Target, a bacterial plasmid stabilization protein: MYSLKIHKEALKFIQSRSVSEKKIIKTKLNLLTENPFTHPRLDIKKMKGEEGVFRLRSGKIRIIYQVKESELLILVITAGFRGDIYKK

Starting nanobody, numbered sequentially along the chain: QVQLQESGGGLVQAGGSLRVSCAASGRYTDGDDMAWFRQAPGKEREFLAAMDLIGTPEYGDSVRGRFTISRDYAKNSVDLQLDGLRPEDTAVYYCAAGRSVKDLTRASEYAYWGQGTQVTVSS

Computed backbone of the complex, before any changes:
């Protein structure tokens, strides 16, 4: 099972979501710690051009994370809405 | 490997207030779900409050409105403010931490526990 850390700015975005959205996100993050690469209930894509970086989709929300396998760590780098996340 | 240290317990008169704190140390502890439980002699361990890794609080029914949980990510600590204390709140108060906790109220889902801090409420 992977450890999970969330960068400060991604955490701020997630905390500003509704109670129901936060519950959904928490459930999906829990599932991510079981397998950060694929899960039947998660919408995961590998990010092109960046080693070990993936995107989790939850409705309109996108969560970008890096998997550090040697540390068994998932690092959530950024979270935002579809249009905002890809401008970076 | 997470290490938890509770502090702030003590003796207080009924109607009084107390703040218990839980400092967490170890790798990636800011990514854990954290909770407070208590246990009085002869009773089962009771869920009081939790703060999940994204900052969503949950409270046990017996303490809702009297106890307030807060989390300081910079200090890696979780505090429980105990207001309106009664003699029946007398117990050892335990901090717990877990990874990917599904039912925040369930003690068996928390892998790491502090040694506890005694709270005693006199009439």
């Amino acid at each position: 099972m992977y450890s999970l850390k969330i960068h400060k700015e991604a955490l701020k975005f997630i905390q500003s979501r509704s109670v129901s959205e936060k519950k959904i996100i928490k459930t999906k993050l829990n599932l991510l710690t079981e397998n950060p690469f694929t899960h039947p209930r998660l919408d995961i894509k590998k990010m092109k051009g960046e080693e070990g970086v993936f995107r989790l989709r939850s409705g309109k929300i996108r969560i970008i994370y890096q998997v550090k396998e040697s540390e068994l760590l998932i690092l959530v780098i950024t979270a935002g809405f579809r249009g905002d996340i890809y401008k970076k | 490997q997470v290490q938890l240290q509770e502090s702030g317990g003590g003796l207080v008169q009924a109607g009084g207030s107390l703040r218990v704190s839980c400092a967490a140390s170890g790798r990636y502890t800011d990514g854990d779900d954290m909770a407070w439980f208590r246990q009085a002699p002869g009773k089962e361990r009771e869920f009081l409050a939790a703060m999940d890794l994204i900052g969503t609080p949950e409270y046990g029914d017996s303490v809702r409105g009297r106890f307030t949980i807060s989390r300081d990510y910079a200090k890696n600590s979780v505090d429980l403010q105990l207001d309106g204390l009664r003699p029946e709140d007398t117990a050892v108060y335990y901090c717990a931490a877990g990874r990917s906790v599904k039912d925040l109220t369930r003690a068996s889902e928390y892998a790491y526990w502090g040694q506890g801090t005694q709270v005693t409420v006199s009439s």

All structures and binding outcomes described here came from computation, and none was measured.

## Step 1: D33K/V101E

The mutations D33K/V101E made predicted binding far weaker, and the starting design remained the reference. Binder D33, in CDR1, had formed a salt bridge with target K26, while the backbone of V101, in CDR3, had hydrogen-bonded to target K26 and N30. The variant could not be placed on the target with confidence. A lysine facing K26 would turn attraction into repulsion, although the effect of V101E could not be separated from this.

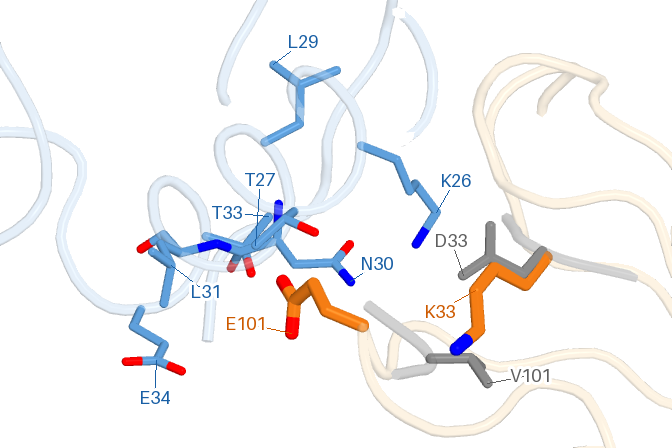
D33K/V101E laid onto the earlier pose near target K26, N30 and E34, with old side chains in gray, new ones in orange and target residues in blue. Here and below, any dashes link polar atoms that lie close in one sampled model; some don't hold up in repeat predictions, and the text doesn't count them.

## Step 2: I54V

With I54V, predicted affinity decreased, and the mutation was discarded. Binder I54, in CDR2, had rested against target L11, I14, K22 and K26, all helical residues, and its backbone had hydrogen-bonded to Q15. Valine, one carbon shorter, lost the L11 contact and the Q15 bond, and binder V101 lost its bond to target N30. The smaller side chain probably filled this largely nonpolar site less well.

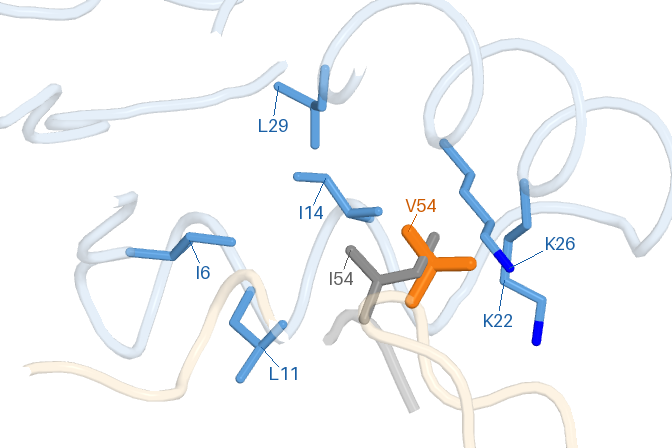
I54V among target L11, I14, K22 and K26.

## Step 3: I54L

I54L increased predicted affinity and became the reference. Leucine kept the contacts with target I14 and K26 and reached I25, while giving up L11, K22 and the backbone bond to Q15. Leucine has the same volume as isoleucine but branches one carbon farther from the backbone. The gain therefore seemed to come from shape, with the wide end of the side chain fitting better between target I14 and I25.

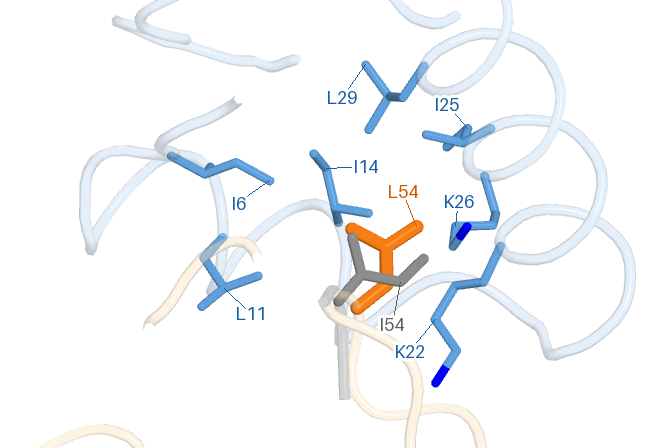
I54L with target L11, I14, K22, I25 and K26.

## Step 4: G55V

Predicted binding was much weaker with G55V, which was not kept. Binder G55, in CDR2, had only grazed target Q15 and K22, yet valine there left no reliable model of the complex. Glycine takes little room and allows backbone angles that valine strongly disfavors, so crowding or a distorted loop could have been responsible.

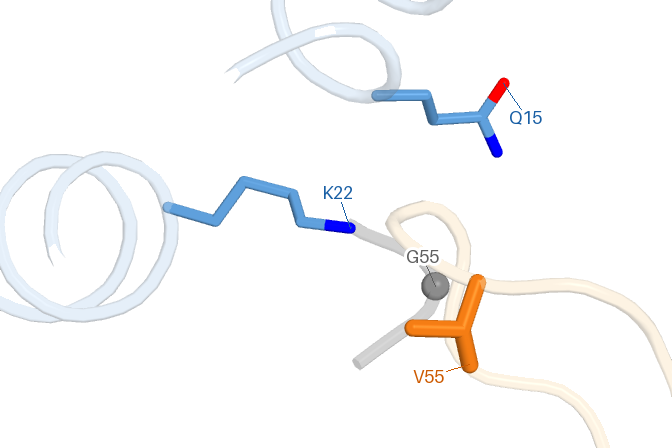
G55V beside target Q15 and K22.

## Step 5: D30A/L53W

D30A/L53W caused a large decrease in predicted affinity, leaving the reference unchanged. Binder D30, in CDR1, had paired with the charge of target K5. L53, in CDR2, had lain against L4 and I6 on the target's strand and K26 on its helix. The variant's position on the target was uncertain. Alanine could not form the salt bridge, and tryptophan may have been too bulky, but the blame could not be divided.

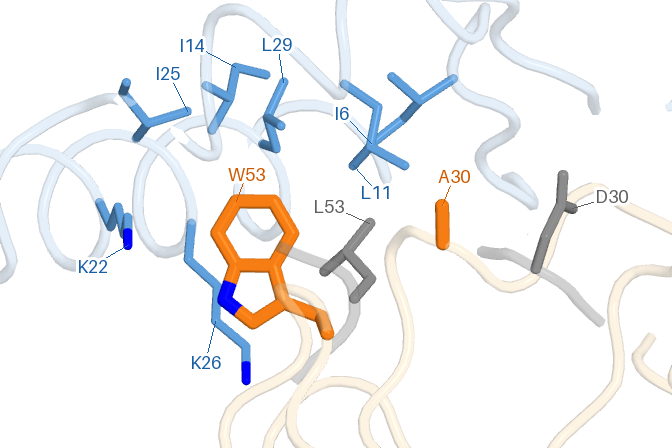
D30A/L53W, with target I6, I14, K26 and L29 among the residues shown.

## Step 6: D32Y/S100A

Predicted binding was stronger with D32Y/S100A, and both mutations entered the reference. Binder position 32, in CDR1, made no lasting contact with the target as either aspartate or tyrosine. In CDR3, S100 had touched target N30 and hydrogen-bonded to T33; alanine gave up that bond, stayed against N30 and added contact with M1. Binder L53 also lost contact with target I6. A small nonpolar group may have suited position 100, but an indirect effect of Y32 on the loops was also possible.

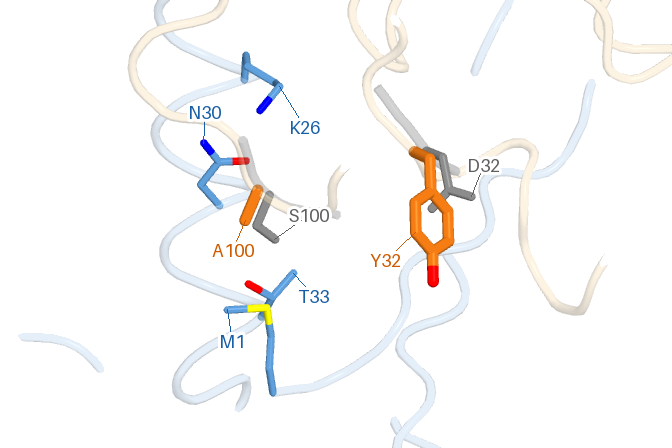
D32Y/S100A with target M1, K26, N30 and T33.

## Step 7: L53I

L53I left predicted affinity essentially unchanged and was not adopted at this step. Isoleucine stayed against target K26 but lacked leucine's contact with L4. Its binder neighbor L54 gained contact with target K22 and lost it with L29. These exchanges apparently balanced, suggesting that position 53 accepted either aliphatic shape.

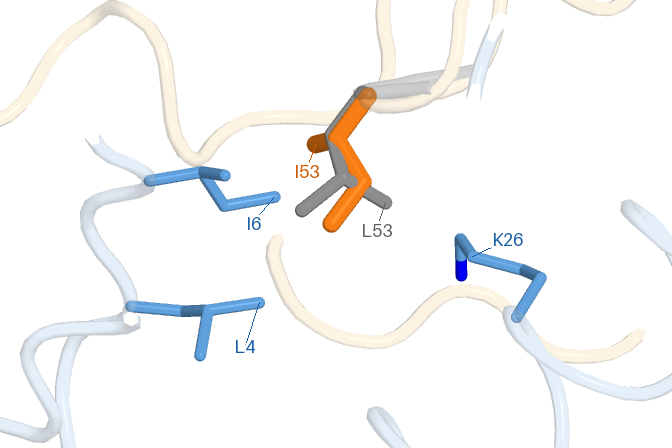
L53I near target L4, I6 and K26.

## Step 8: L53I/T56V

With L53I/T56V, predicted affinity increased, and the pair was carried forward. Binder I53 again touched only target K26, and L54 again picked up K22. In CDR2, T56 had just brushed target V19 and K22, whereas valine settled against K22. A salt bridge also appeared between binder K102, in CDR3, and target E34.

Since L53I alone had been neutral, the gain pointed to T56V, at least in this combination. Replacing threonine's hydroxyl with a methyl probably gave the hydrocarbon stem of the target lysine a better partner.

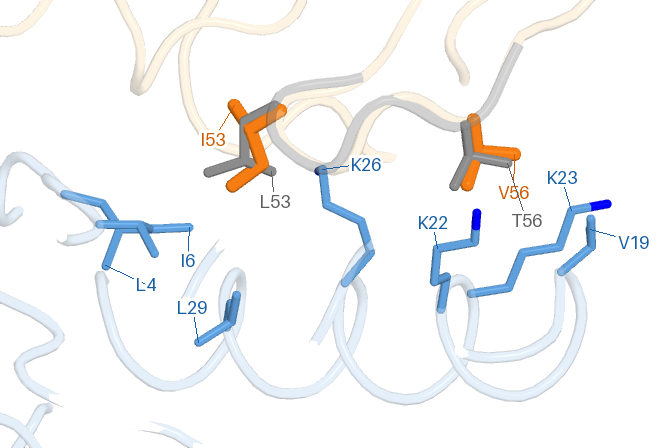
L53I/T56V with target L4, V19, K22 and K26.

## Step 9: Y28F/L54I

Y28F/L54I weakened predicted binding greatly, and the reference stood. Binder Y28, in CDR1, had lain across target strand residues S3, K5 and L73 and hydrogen-bonded to E71. Phenylalanine, lacking the hydroxyl, lost that bond as well as the K5 contact. Isoleucine at binder position 54 traded target I25 for L11, and I53 gained contact with target L4. Step 3 had already favored leucine at 54, so the cost of losing the hydroxyl could not be judged on its own.

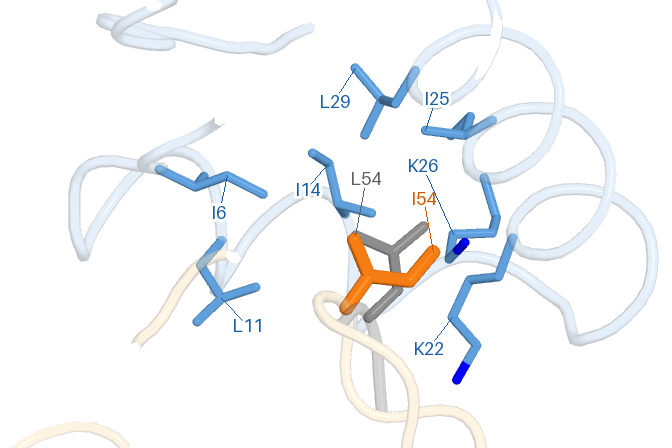
L54I among target L11, I14, K22, I25 and K26.

## Step 10: G31I/I53Y

Predicted affinity decreased sharply with G31I/I53Y, and neither mutation was retained. Binder G31, in CDR1, had scarcely met target L4; isoleucine pressed against L4 and K5. Tyrosine at 53 kept target K26, added L4 and I6, and hydrogen-bonded to N30. Binder framework residue Y73 also reached target Q15.

However, binder Y28 lost its bond to target E71, D30 its salt bridge with K5, and V101 its backbone bond to N30. The larger side chains seemed to make their contacts at the expense of more valuable polar ones.

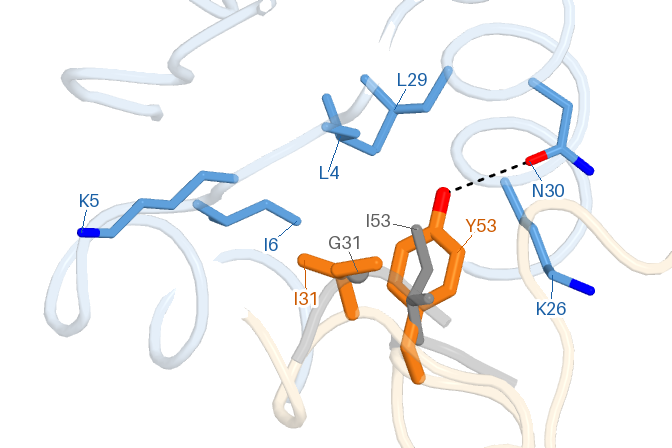
G31I/I53Y with target L4, K5, I6, K26 and N30.

## Step 11: G31R/I53Y

G31R/I53Y gave far weaker predicted binding and was set aside. Where glycine had made almost no contact, binder R31 lay against target I6 and hydrogen-bonded to its backbone. Y53 repeated the contacts seen in step 10. Once more, binder Y28 and D30 lost their polar links to target E71 and K5. The same losses with chemically different residues at 31 suggested a problem of bulk, although both variants also carried Y53.

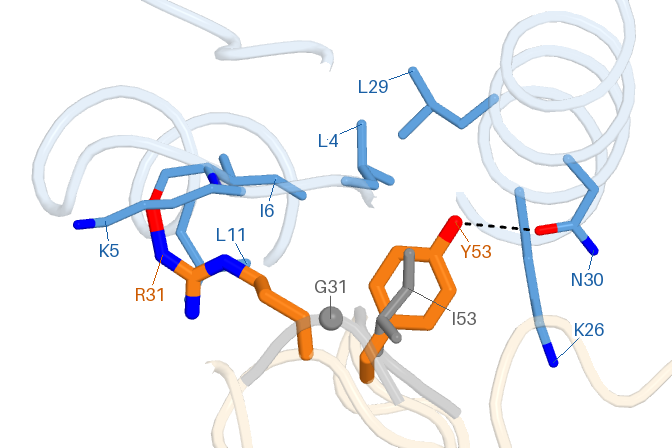
G31R/I53Y near target L4, K5, I6, K26 and N30.

## Step 12: Y28N/A100I

A large decrease in predicted affinity followed Y28N/A100I, so the reference was kept. Binder N28 touched only target K5, without the tyrosine's contacts with S3 and L73 or its bond to E71. I100 stayed on target N30 but lost M1. In CDR3, R99 lost its hydrogen bond to target S3, and V101 its backbone bond to N30. Asparagine was probably too short to replace the ring, and isoleucine may have displaced CDR3; either could have dominated.

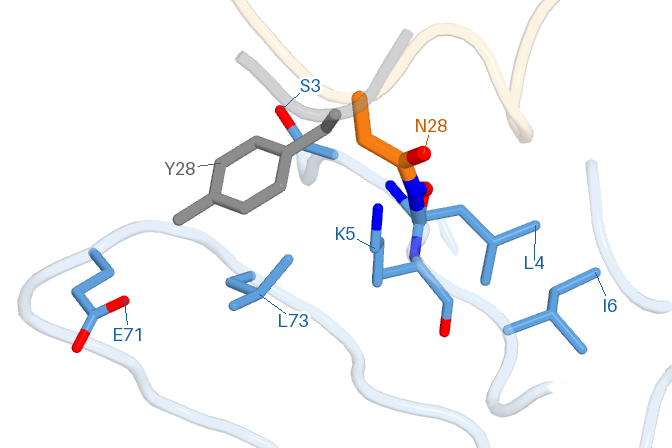
Y28N beside target S3, K5, E71 and L73.

## Step 13: Y28K/G55A

For Y28K/G55A, predicted binding was much weaker, and the variant was dropped. Binder K28 made no consistent contact with the target, forfeiting everything the tyrosine had supplied. A55 rested on target Q15, which glycine had only skimmed. The salt bridges from binder D30 to target K5 and from binder K102 to target E34 both disappeared. A flexible, positive side chain was plausibly a poor substitute for a flat ring beside target K5, though A55 may also have strained CDR2.

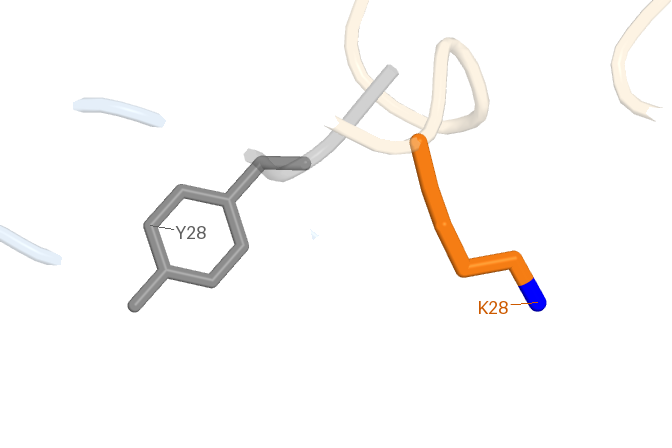
Y28K with the old binder laid onto the new pose, where no target residue is near enough to be drawn.

## Step 14: D33E/L54V

D33E/L54V decreased predicted affinity greatly and was not carried forward. Binder E33 kept the negative charge but lost the salt bridge to target K26, making only glancing contact with K26 and N30. V54 no longer reached target I25. Binder D30 and G31 gained hydrogen bonds to the backbone of target I6 and L4, respectively, but V101 lost both of its backbone bonds and K102 its salt bridge. Valine had already been unfavorable at 54, while the broken bridge hinted that length mattered as well as charge at 33.

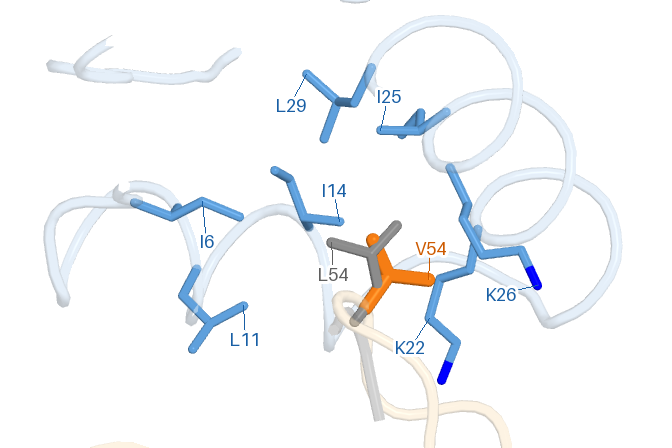
L54V among target I14, K22, I25 and K26.

## Step 15: D52Y

Predicted binding became far weaker with D52Y, and the reference did not change. Binder D52, in CDR2, had sat against target K26, and with tyrosine no trustworthy binding arrangement emerged. The mutation removed a negative charge near that lysine and put a large ring where binder residues 33, 53, 54 and 101 already converged on it. Either change could explain the result.

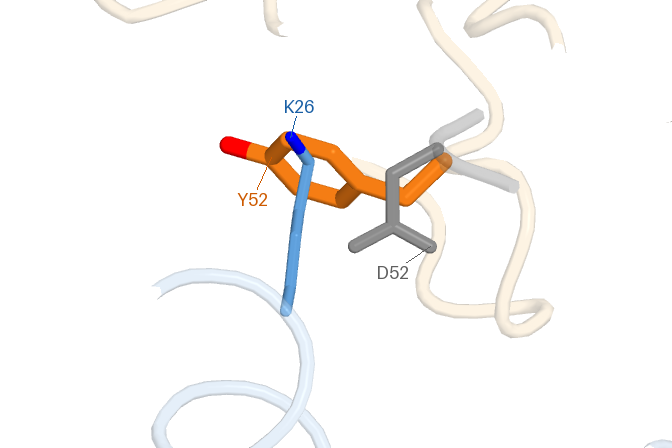
D52Y next to target K26.

## Step 16: A100V

With A100V, predicted affinity decreased steeply, so alanine stayed. Binder V100 kept the contacts with target M1 and N30 and added T33, but the adjacent V101 lost its backbone bond to N30. That bond had also vanished with isoleucine at 100, whereas serine and alanine both allowed it. A branched side chain probably held CDR3 slightly off the target helix.

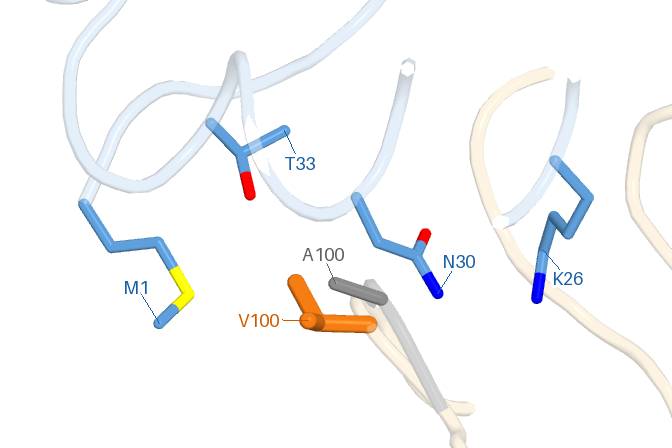
A100V with target M1, K26, N30 and T33.

## Step 17: D52E/I53N

D52E/I53N made predicted binding much weaker, and both mutations were discarded. Binder D52 and I53 had each lain against target K26, and the variant yielded no dependable model of the complex. Glutamate preserved the charge but lengthened the side chain, while asparagine put a polar amide against the lysine's nonpolar stem. Their separate effects remained unknown.

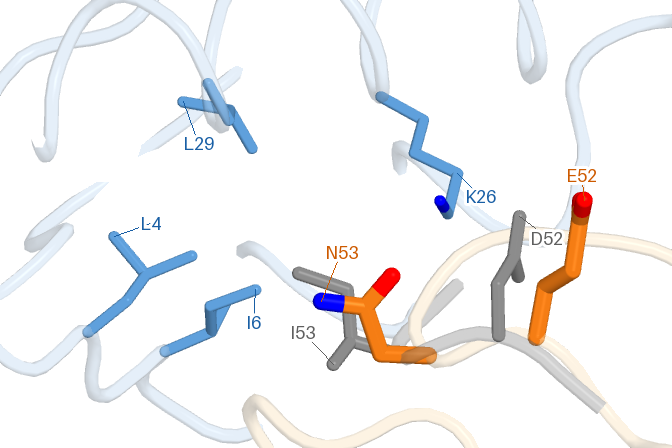
D52E/I53N near target L4, I6, K26 and L29.

## Step 18: G55S/R99Q

Predicted affinity decreased with G55S/R99Q, and the reference held. Binder S55 formed a new hydrogen bond to target Q15. In CDR3, the shorter, uncharged Q99 lost the arginine's bond to target S3 and only brushed Y2, S3 and L4. The new bond evidently did not make up for the loss of the arginine, the glycine or both.

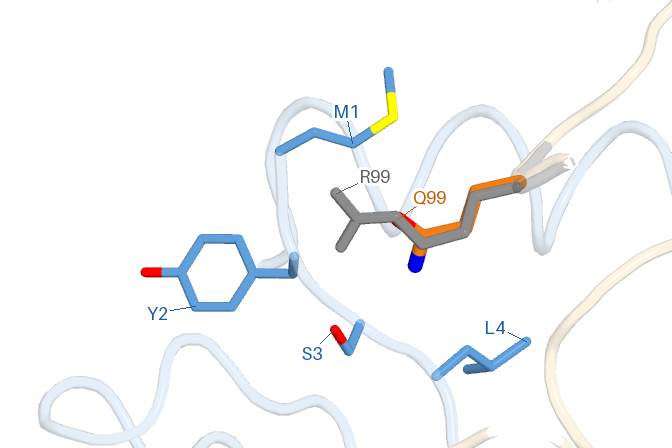
R99Q beside target Y2, S3 and L4.

## Step 19: G31Y

G31Y gave weaker predicted binding and was not kept. Unlike glycine, binder Y31 lay against target K5 and I6 and hydrogen-bonded to the I6 backbone. Yet binder Y28 lost its contact with target S3 and its bond to E71, and D30 lost its salt bridge with K5. The two polar losses matched those of steps 10 and 11, this time without Y53. A large side chain at 31 thus appeared sufficient to unseat its CDR1 neighbors.

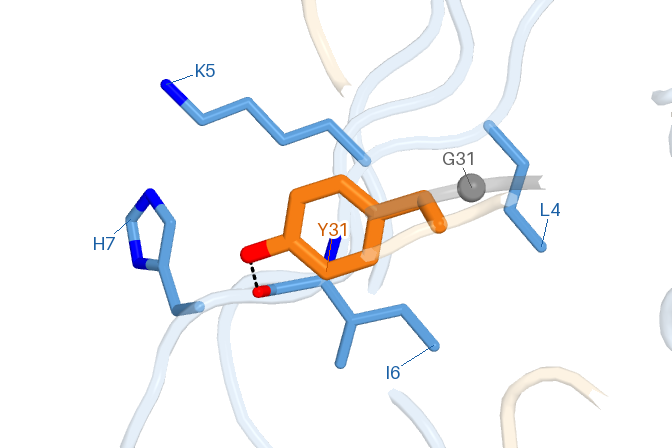
G31Y with target L4, K5, I6 and H7.

## The resulting design

The best design was the reference established in step 8: QVQLQESGGGLVQAGGSLRVSCAASGRYTDGYDMAWFRQAPGKEREFLAAMDILGVPEYGDSVRGRFTISRDYAKNSVDLQLDGLRPEDTAVYYCAAGRAVKDLTRASEYAYWGQGTQVTVSS

It differed from the start by D32Y/L53I/I54L/T56V/S100A. Its predicted binding was far stronger, and its interface was modelled with confidence.

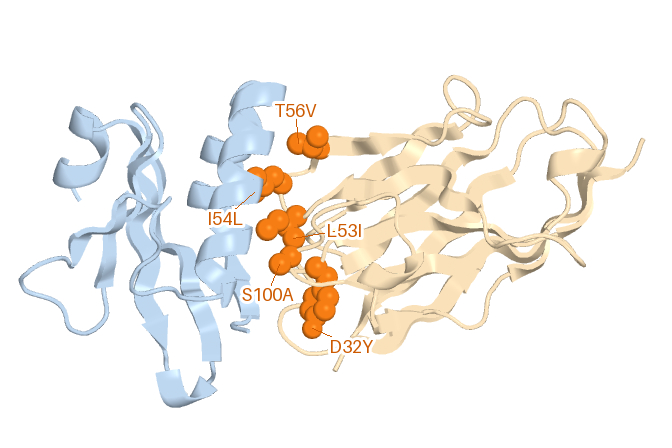
The final complex, with the target in pale blue, the binder in pale orange and the side chains that differ from the start as orange spheres.

On the target's helical face, the predictions favored close-fitting aliphatic side chains: leucine at binder position 54 against target I14, K22, I25 and K26, valine at 56 against K22, and leucine or isoleucine at 53. Target K26 was the hub, met also by the short acidic binder residues D33 and D52 and by the backbone of V101. In CDR3, they favored a small residue at 100, compatible with the bond from V101 to target N30. The best design also linked binder R99 to target S3 and binder K102 to target E34, with framework Y73 resting on target L11.

Along the target's strands, the predictions favored binder Y28, with its ring on target S3, K5 and L73 and its hydroxyl toward E71, together with binder D30 paired to target K5. The support for Y28, D30 and D33 came from variants with two mutations and was therefore less direct.

The predictions disfavored large side chains at binder positions 31 and 52, branched ones at 100, valine at 54 and replacement of G55. Aromatic or polar residues at 53 also fared poorly, though always alongside another mutation. Overall, they favored modest changes of shape and polarity over added contacts that cost existing hydrogen bonds and salt bridges.